Scientist: The target is a YmaF family protein from Clostridium: MSNSCNEYYSEEYNENNNDNCNENYNDNCNENYNDKHVHEFTGSVKLAETGDDRHNHRTAGITSEPRYCENGRHYHLIKAQTDSAPDDHHHPIIIRTGLDIKIRGTNKHVHAIKGATRVVDQHCHNFEFATLTERPLK

The starting nanobody, numbered sequentially, is: EVQLQASGGGLVQAGGSLRLSCAASRSISDFAEVGWYRQAPGKQRELVASILRDGSTFYPDSVKGRFAISRDNAENTVYLQMNSLKPEDTAVYYCNTVDEDFEQFWGQGTQVTVSS

Predicted structure:
Amino acid sequence: MSNSCNEYYSEEYNENNNDNCNENYNDNCNENYNDKHVHEFTGSVKLAETGDDRHNHRTAGITSEPRYCENGRHYHLIKAQTDSAPDDHHHPIIIRTGLDIKIRGTNKHVHAIKGATRVVDQHCHNFEFATLTERPLK
Amino acid sequence: EVQLQASGGGLVQAGGSLRLSCAASRSISDFAEVGWYRQAPGKQRELVASILRDGSTFYPDSVKGRFAISRDNAENTVYLQMNSLKPEDTAVYYCNTVDEDFEQFWGQGTQVTVSS
């Protein structure tokens, strides 16, 4: 998956959308209306290009509020940019996170951040990292 | 100040199809995400389909393969094609948009009732 932009990011990068987590966490099914939160994230995108042009970038930001779907599960939207080092360019990132992933033994969760940047300067960068735990807004 | 008008709901027998439409008062190509939610009595409003600006889509497992979201940027309209409808799909359906600042806009709901 070197520099294949726009090839699989819609469905292949949502690989776990069809994964039914088989854990029976007895979560409160009514916690969908007032659970306003966001997640912070920081990470590096993967290397792209070859030879002297080979490089990566850093990114950081804050997600949207939750987009709730069935069974109390949710994802967040991310709009961010990579930094411009080393070659004075940057890549937009506009993606959905994965669904909430509970941290075993806690009431906290995180979300996967997996996909590809937008194409800039005839290339993109793949990435795979995660948010920090949630930050309540209320 | 985005106005959304949803339509196309109605009564349909199980196994049937409906197409919902949501007309927007401004260009839908400018939104980060456009989606459809549903709310059954006594239940939480839940996302059933969304489409990002780049065209990527999301569906929860209960509707995947049966529902399809699409948009027509020239008509500023978002569609939800619902096939193989089940009584469990009975709900009020709402369209929703999210702009680049993550501000949300909601349409009025349209009732979908699936009889067995």
């Amino acid at each position: 998956m070197s520099n294949s932009c726009n090839e699989y990011y819609s469905e292949e990068y949502n690989e776990n959308n069809n994964d039914n987590c088989n854990e029976n966490y007895n979560d409160n099914c009514n916690e969908n209306y007032n659970d306003k939160h966001v997640h912070e994230f920081t990470g590096s995108v993967k290397l792209a290009e070859t030879g002297d042009d080979r490089h990566n970038h850093r990114t950081a930001g804050i997600t949207s509020e939750p987009r709730y779907c069935e069974n109390g599960r949710h994802y967040h939207l991310i709009k961010a940019q990579t930094d411009s080092a080393p070659d004075d360019h940057h890549h937009p990132i506009i993606i959905r996170t994965g669904l909430d992933i509970k941290i075993r033994g806690t009431n906290k969760h995180v979300h996967a951040i997996k996909g590809a940047t937008r194409v800039v300067d005839q290339h993109c960068h793949n990435f795979e990292f995660a948010t920090l735990t949630e930050r309540p807004l209320k | 100040e985005v106005q959304l008008q949803a339509s196309g709901g109605g009564l349909v027998q199980a196994g049937g199809s409906l197409r919902l439409s949501c007309a927007a008062s401004r260009s839908i190509s400018d939104f980060a995400e456009v989606g459809w939610y549903r709310q059954a009595p006594g239940k939480q409003r839940e996302l059933v389909a969304s489409i990002l600006r780049d065209g990527s889509t999301f569906y929860p497992d209960s509707v995947k393969g049966r529902f399809a979201i699409s948009r027509d940027n020239a008509e500023n309209t978002v569609y939800l094609q619902m096939n193989s409808l089940k009584p469990e799909d009975t709900a009020v359906y709402y369209c929703n948009t999210v702009d680049e600042d993550f501000e949300q806009f909601w349409g009025q709901g349209t009732q979908v009732t699936v009889s067995s």

Colleague: Every structure and effect here is computed, by comparing modelled complexes, and none is measured.

Scientist: The first candidate is V34M. The binder's Val34, in CDR1, has no steady target contact. Can it out-bind the starting design in the predictions?

Colleague: No, it falls far short, with no reliable placement on the target. Contacts don't explain that, though this position usually faces the nanobody's core, where a longer side chain might disturb the fold.

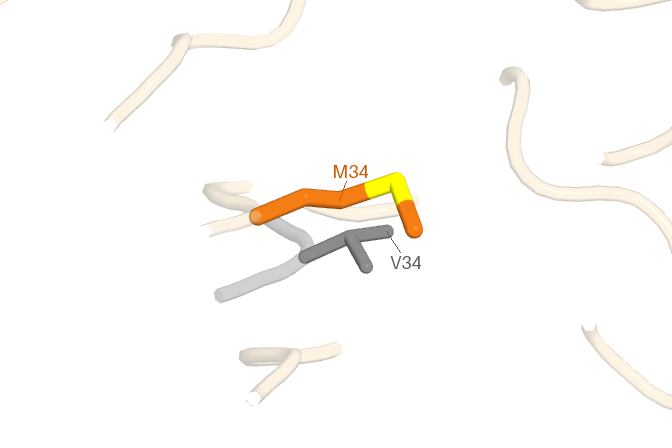
V34M, with no target residue close enough to draw; close-ups show the old side chain gray, the new one orange and target residues blue. Dashes in these pictures mark polar contacts in a single prediction; only those that persist from model to model count as bonds in the text.

Scientist: The binder's Phe58, in CDR2, packs against the target's Asn17, Cys69, Tyr75 and Arg96. After F58I, does predicted binding go down?

Colleague: Yes, it drops sharply, and the binding position becomes uncertain. Isoleucine is hydrophobic too, but probably cannot cover this patch as a flat ring does.

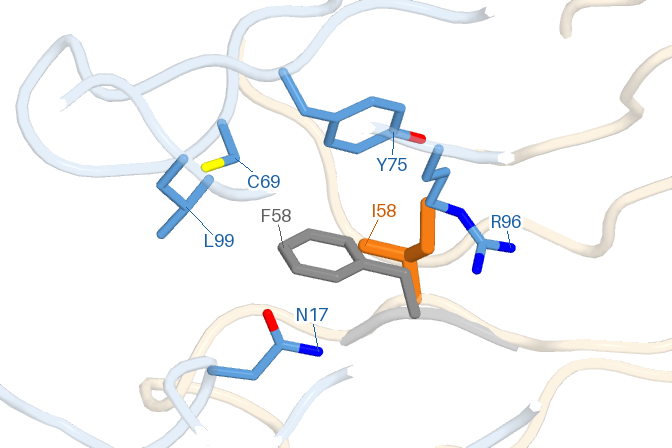
F58I overlaid on the earlier pose, with target Asn17, Cys69, Tyr75, Arg96 and Leu99.

Scientist: F58G removes that same ring, leaving no side chain. Does it strengthen or weaken the modelled complex?

Colleague: It weakens it greatly, again with no trustworthy pose. Both replacements suggest that the aromatic packing matters, so Phe58 stays.

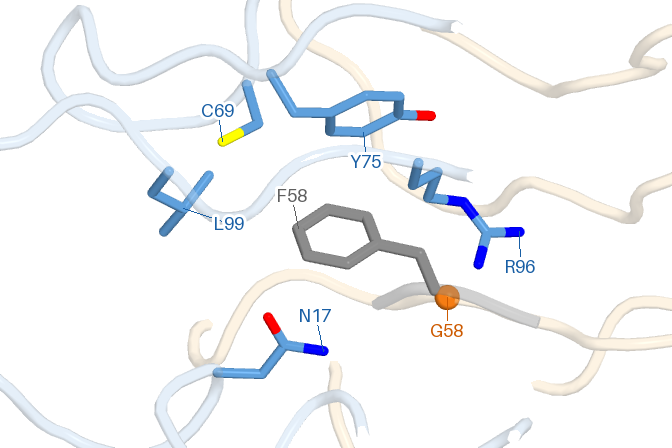
F58G overlaid on the earlier pose, with target Asn17, Cys69, Tyr75, Arg96 and Leu99.

Scientist: The binder's Asp54, in CDR2, only grazes the target's Tyr9 and Arg118. Should we expect D54N to bind worse than the starting design?

Colleague: No, it is predicted to bind better. The pose shifts, Asn54 brushes the target's Ile94, and the binder's Ser56 gains another hydrogen bond to the target's Arg96. Removing the charge may let the loop settle more favorably. This becomes the best design so far.

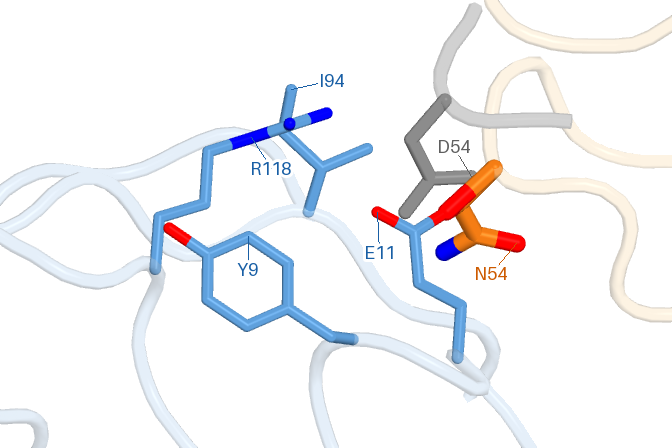
D54N, with target Tyr9, Glu11, Ile94 and Arg118.

Scientist: With Asn54 in place, take V34M again, at the binder position lacking steady contact. Would it bind better or worse than the best design so far?

Colleague: Far worse, by prediction, and no dependable pose emerges. Seeing this in both backgrounds fits a structural role for Val34, although contacts cannot confirm it.

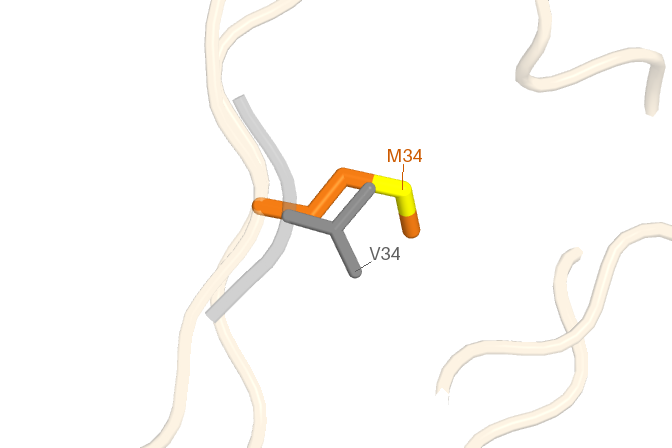
V34M, with no target residue near enough to show.

Scientist: The binder's Glu100, in CDR3, packs against the target's Lys79 and forms a salt bridge with it. Predict the consequence of E100I for target engagement.

Colleague: Probably much weaker engagement. Ile100 still touches Lys79, but the salt bridge is gone. Packing alone apparently cannot replace the attraction between opposite charges.

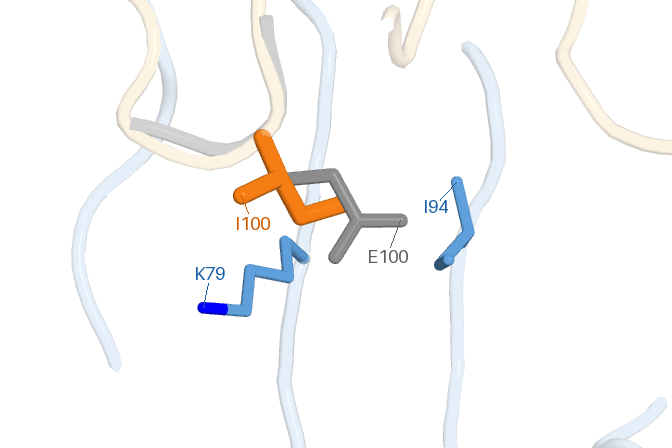
E100I, with target Lys79 and Ile94.

Scientist: The binder's Ala32, in CDR1, makes no consistent contact. Can the A32I variant out-bind the best design so far?

Colleague: Yes, by a large predicted margin. The pose shifts and Ile32 packs against Leu77, on a target strand. The longer side chain likely buries hydrophobic surface that alanine cannot reach. The best design so far now carries A32I and D54N.

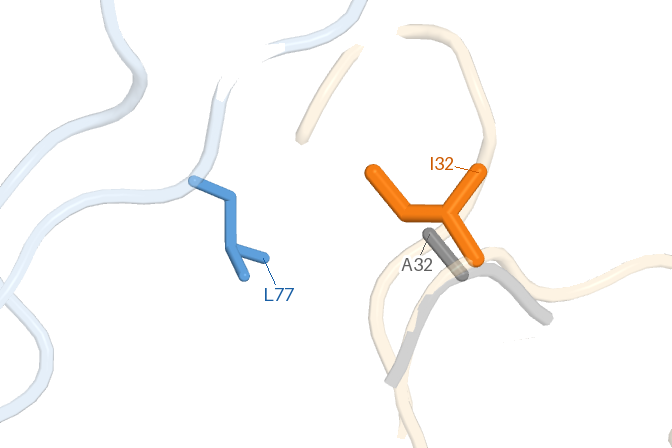
A32I, with target Leu77.

Scientist: The binder's Phe102, in CDR3, rests against the target's Thr63, Ser64, Leu77, Ile78 and Lys79. Does F102Y bring predicted binding down?

Colleague: No, it stays about level. Tyr102 keeps that packing and adds hydrogen bonds to the backbone of the target's Ile62 and Lys79, while the binder's Ile32 also reaches Lys79. The new bonds may only repay the cost of taking the hydroxyl out of water. Phe102 is kept.

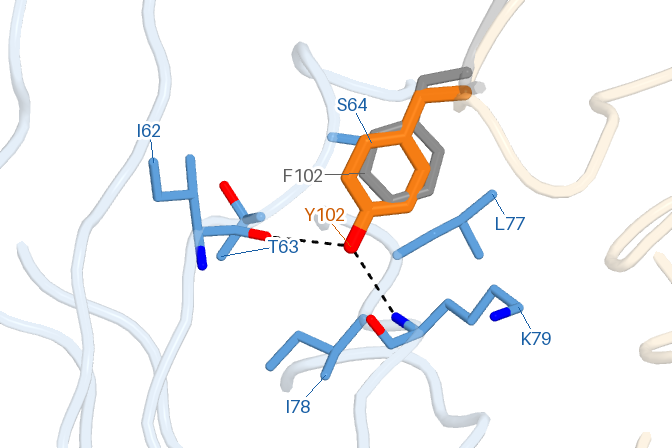
F102Y, with target Ile62, Thr63, Ser64, Leu77, Ile78 and Lys79.

Scientist: The binder's Ser50, in CDR2, hydrogen-bonds to the target's Tyr75 and Arg96, with a backbone bond to Arg96 as well. Does S50I strengthen or weaken the complex?

Colleague: It weakens the modelled complex greatly. The binder adopts a different pose, with Ile50 against the target's Val119 and those bonds gone. A bulky, nonpolar side chain seems ill suited to the original polar site.

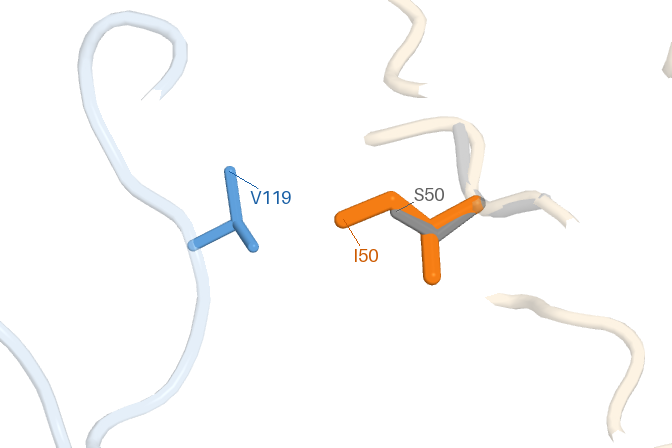
S50I, with the old binder overlaid on the new pose and target Val119 drawn.

Scientist: The binder's Leu52, also in CDR2, packs against the target's Ile95 and Arg96. In deciding what to keep, should we expect L52D to bind worse than the best design so far?

Colleague: Yes, far worse in the prediction. The binder sits differently, and Asp52 has no steady contact. An acid near arginine might look attractive, but leucine probably supplies nonpolar packing that a short, charged side chain cannot.

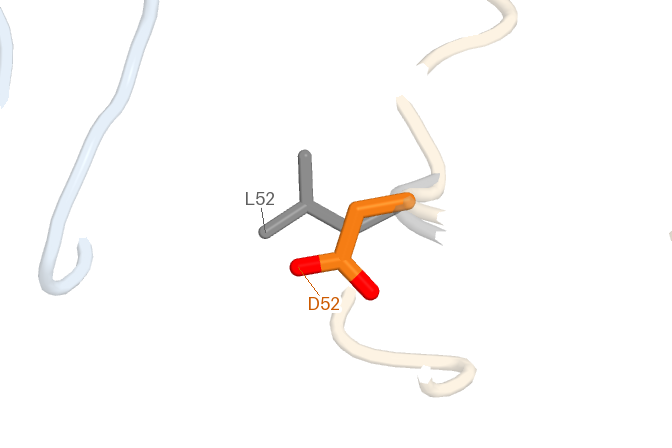
L52D, with the old binder overlaid on the new pose and no target residue close enough to draw.

Scientist: S50T keeps a hydroxyl where the binder's Ser50 bonds to the target's Tyr75 and Arg96. Would it bind better or worse than the best design so far?

Colleague: It is predicted to be much worse. The pose shifts and Thr50 meets the target's Val119 instead. The binder's Ile32 loses the target's Leu77, and its framework residues Glu46 and Leu47 lose the target's Cys69. Even one extra methyl group may crowd this site.

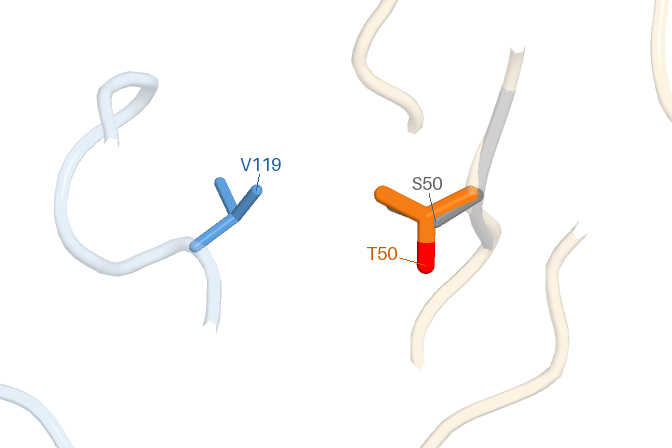
S50T, with the old binder overlaid on the new pose and target Val119 drawn.

Scientist: The binder's Glu33, in CDR1, forms salt bridges with the target's Arg67 and Arg96, hydrogen-bonds to Tyr75, and packs against Tyr75 and Leu77. What do you predict for E33I?

Colleague: Probably far weaker engagement, as the model cannot place the binder with confidence. Isoleucine can make none of those polar bonds, which likely leaves both arginines without a central partner.

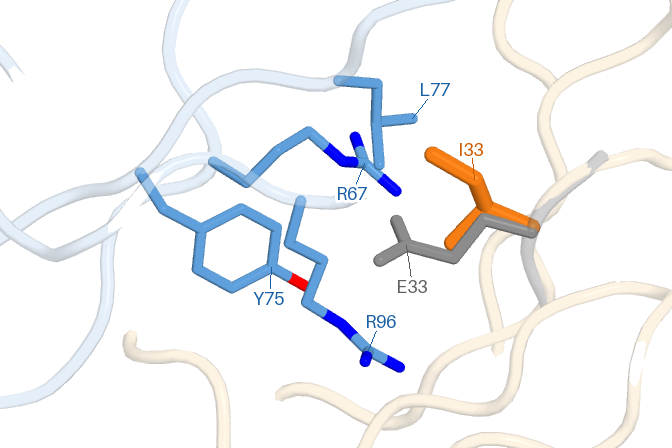
E33I overlaid on the earlier pose, with target Arg67, Tyr75, Leu77 and Arg96.

Scientist: S50G removes the side chain of the binder's Ser50, the partner of the target's Tyr75 and Arg96. Can it out-bind the best design so far?

Colleague: No, its predicted binding falls far short, with no convincing pose. Glycine cannot crowd anything, so small size is apparently not enough. Together with isoleucine and threonine, it suggests a need for a hydroxyl on an unbranched side chain.

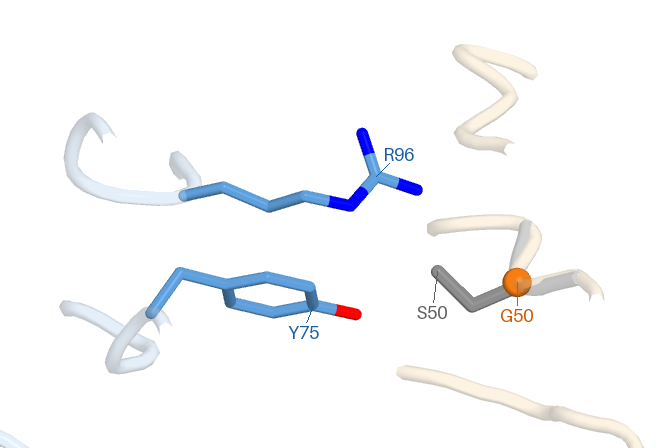
S50G overlaid on the earlier pose, with target Tyr75 and Arg96.

Scientist: The binder's Val98, in CDR3, packs against the target's Leu77. After V98L, is binding expected to go down?

Colleague: Yes, it goes down in the prediction. Leu98 keeps Leu77 and also touches the target's Arg67. The added bulk may intrude on that arginine's polar network, so an extra contact need not help.

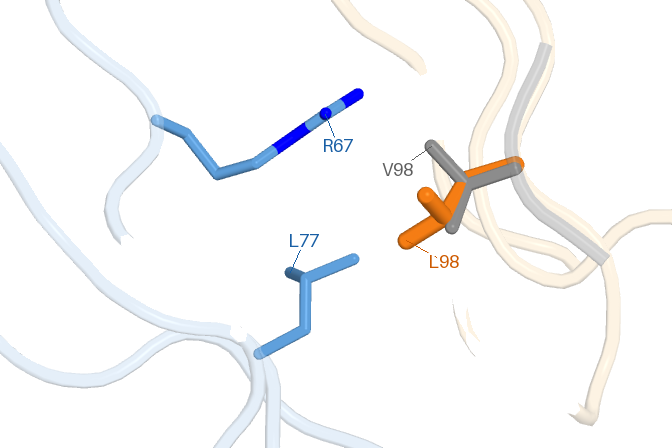
V98L, with target Arg67 and Leu77.

Scientist: The binder's Ser56, in CDR2, hydrogen-bonds to the target's Arg96 through both backbone and side chain. Does S56T strengthen or weaken the complex?

Colleague: It weakens the predicted complex. Thr56 keeps both bonds and adds packing against the target's Tyr9, while the binder's Phe58 picks up the target's Glu12. These contacts don't account for the decline.

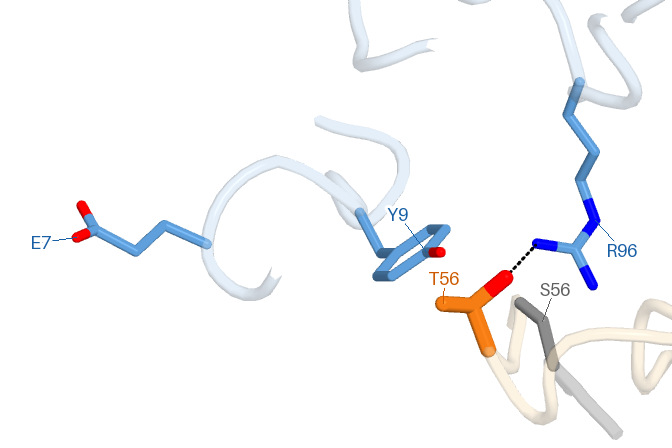
S56T, with target Glu7, Tyr9 and Arg96.

Scientist: The binder's Thr57, in CDR2, makes only glancing contact with the target's Arg96. Should T57D bind worse than the best design so far?

Colleague: No, it is predicted to bind about the same. Asp57 is just as marginal a neighbor to Arg96 and forms no salt bridge, so its charge probably has little to act on. Thr57 stays.

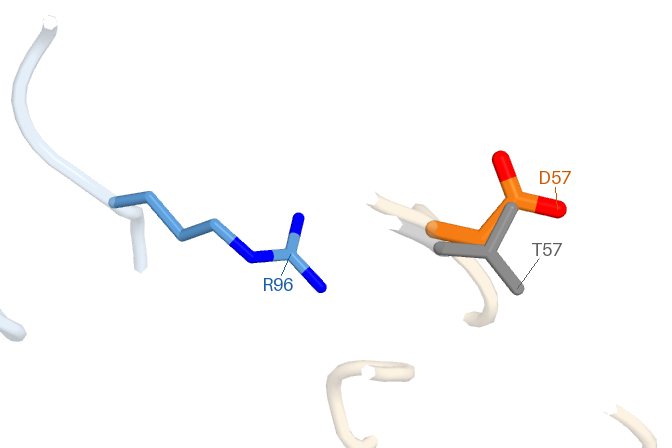
T57D, with target Arg96.

Scientist: Which design is best overall?

Colleague: The one carrying A32I and D54N, which has a confidently modelled interface and is predicted to bind far better than the start: EVQLQASGGGLVQAGGSLRLSCAASRSISDFIEVGWYRQAPGKQRELVASILRNGSTFYPDSVKGRFAISRDNAENTVYLQMNSLKPEDTAVYYCNTVDEDFEQFWGQGTQVTVSS

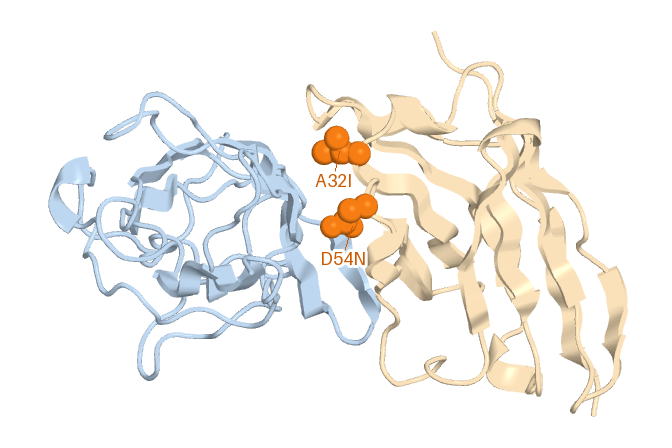
The final complex, with the target pale blue, the binder pale orange and the A32I and D54N side chains as orange spheres.

Scientist: What does this target want from a binder?

Colleague: The predictions favor acidic partners for its basic strand residues: the binder's Glu33 for Arg67 and Arg96, and Glu100 for Lys79. They favor serine at binder position 50, bonding to the target's Tyr75 and Arg96, and serine over threonine at 56.

Around those bonds, they favor well-fitted hydrophobic side chains: the binder's Ile32 and Val98 on the target's Leu77, Leu52 on Ile95 and Arg96, and the ring of Phe58 over Cys69, Tyr75 and Arg96. At binder position 102, phenylalanine and tyrosine serve about equally, and at 54, neutral asparagine is preferred to aspartate. The binder's framework also meets the target's Tyr68 to Glu70, though no candidate mutates those contacts.

The predictions argue against trading the binder's salt bridges for hydrophobic contact, removing the ring at 58, putting an acid at 52, replacing Ser50, or lengthening Val34 or Val98.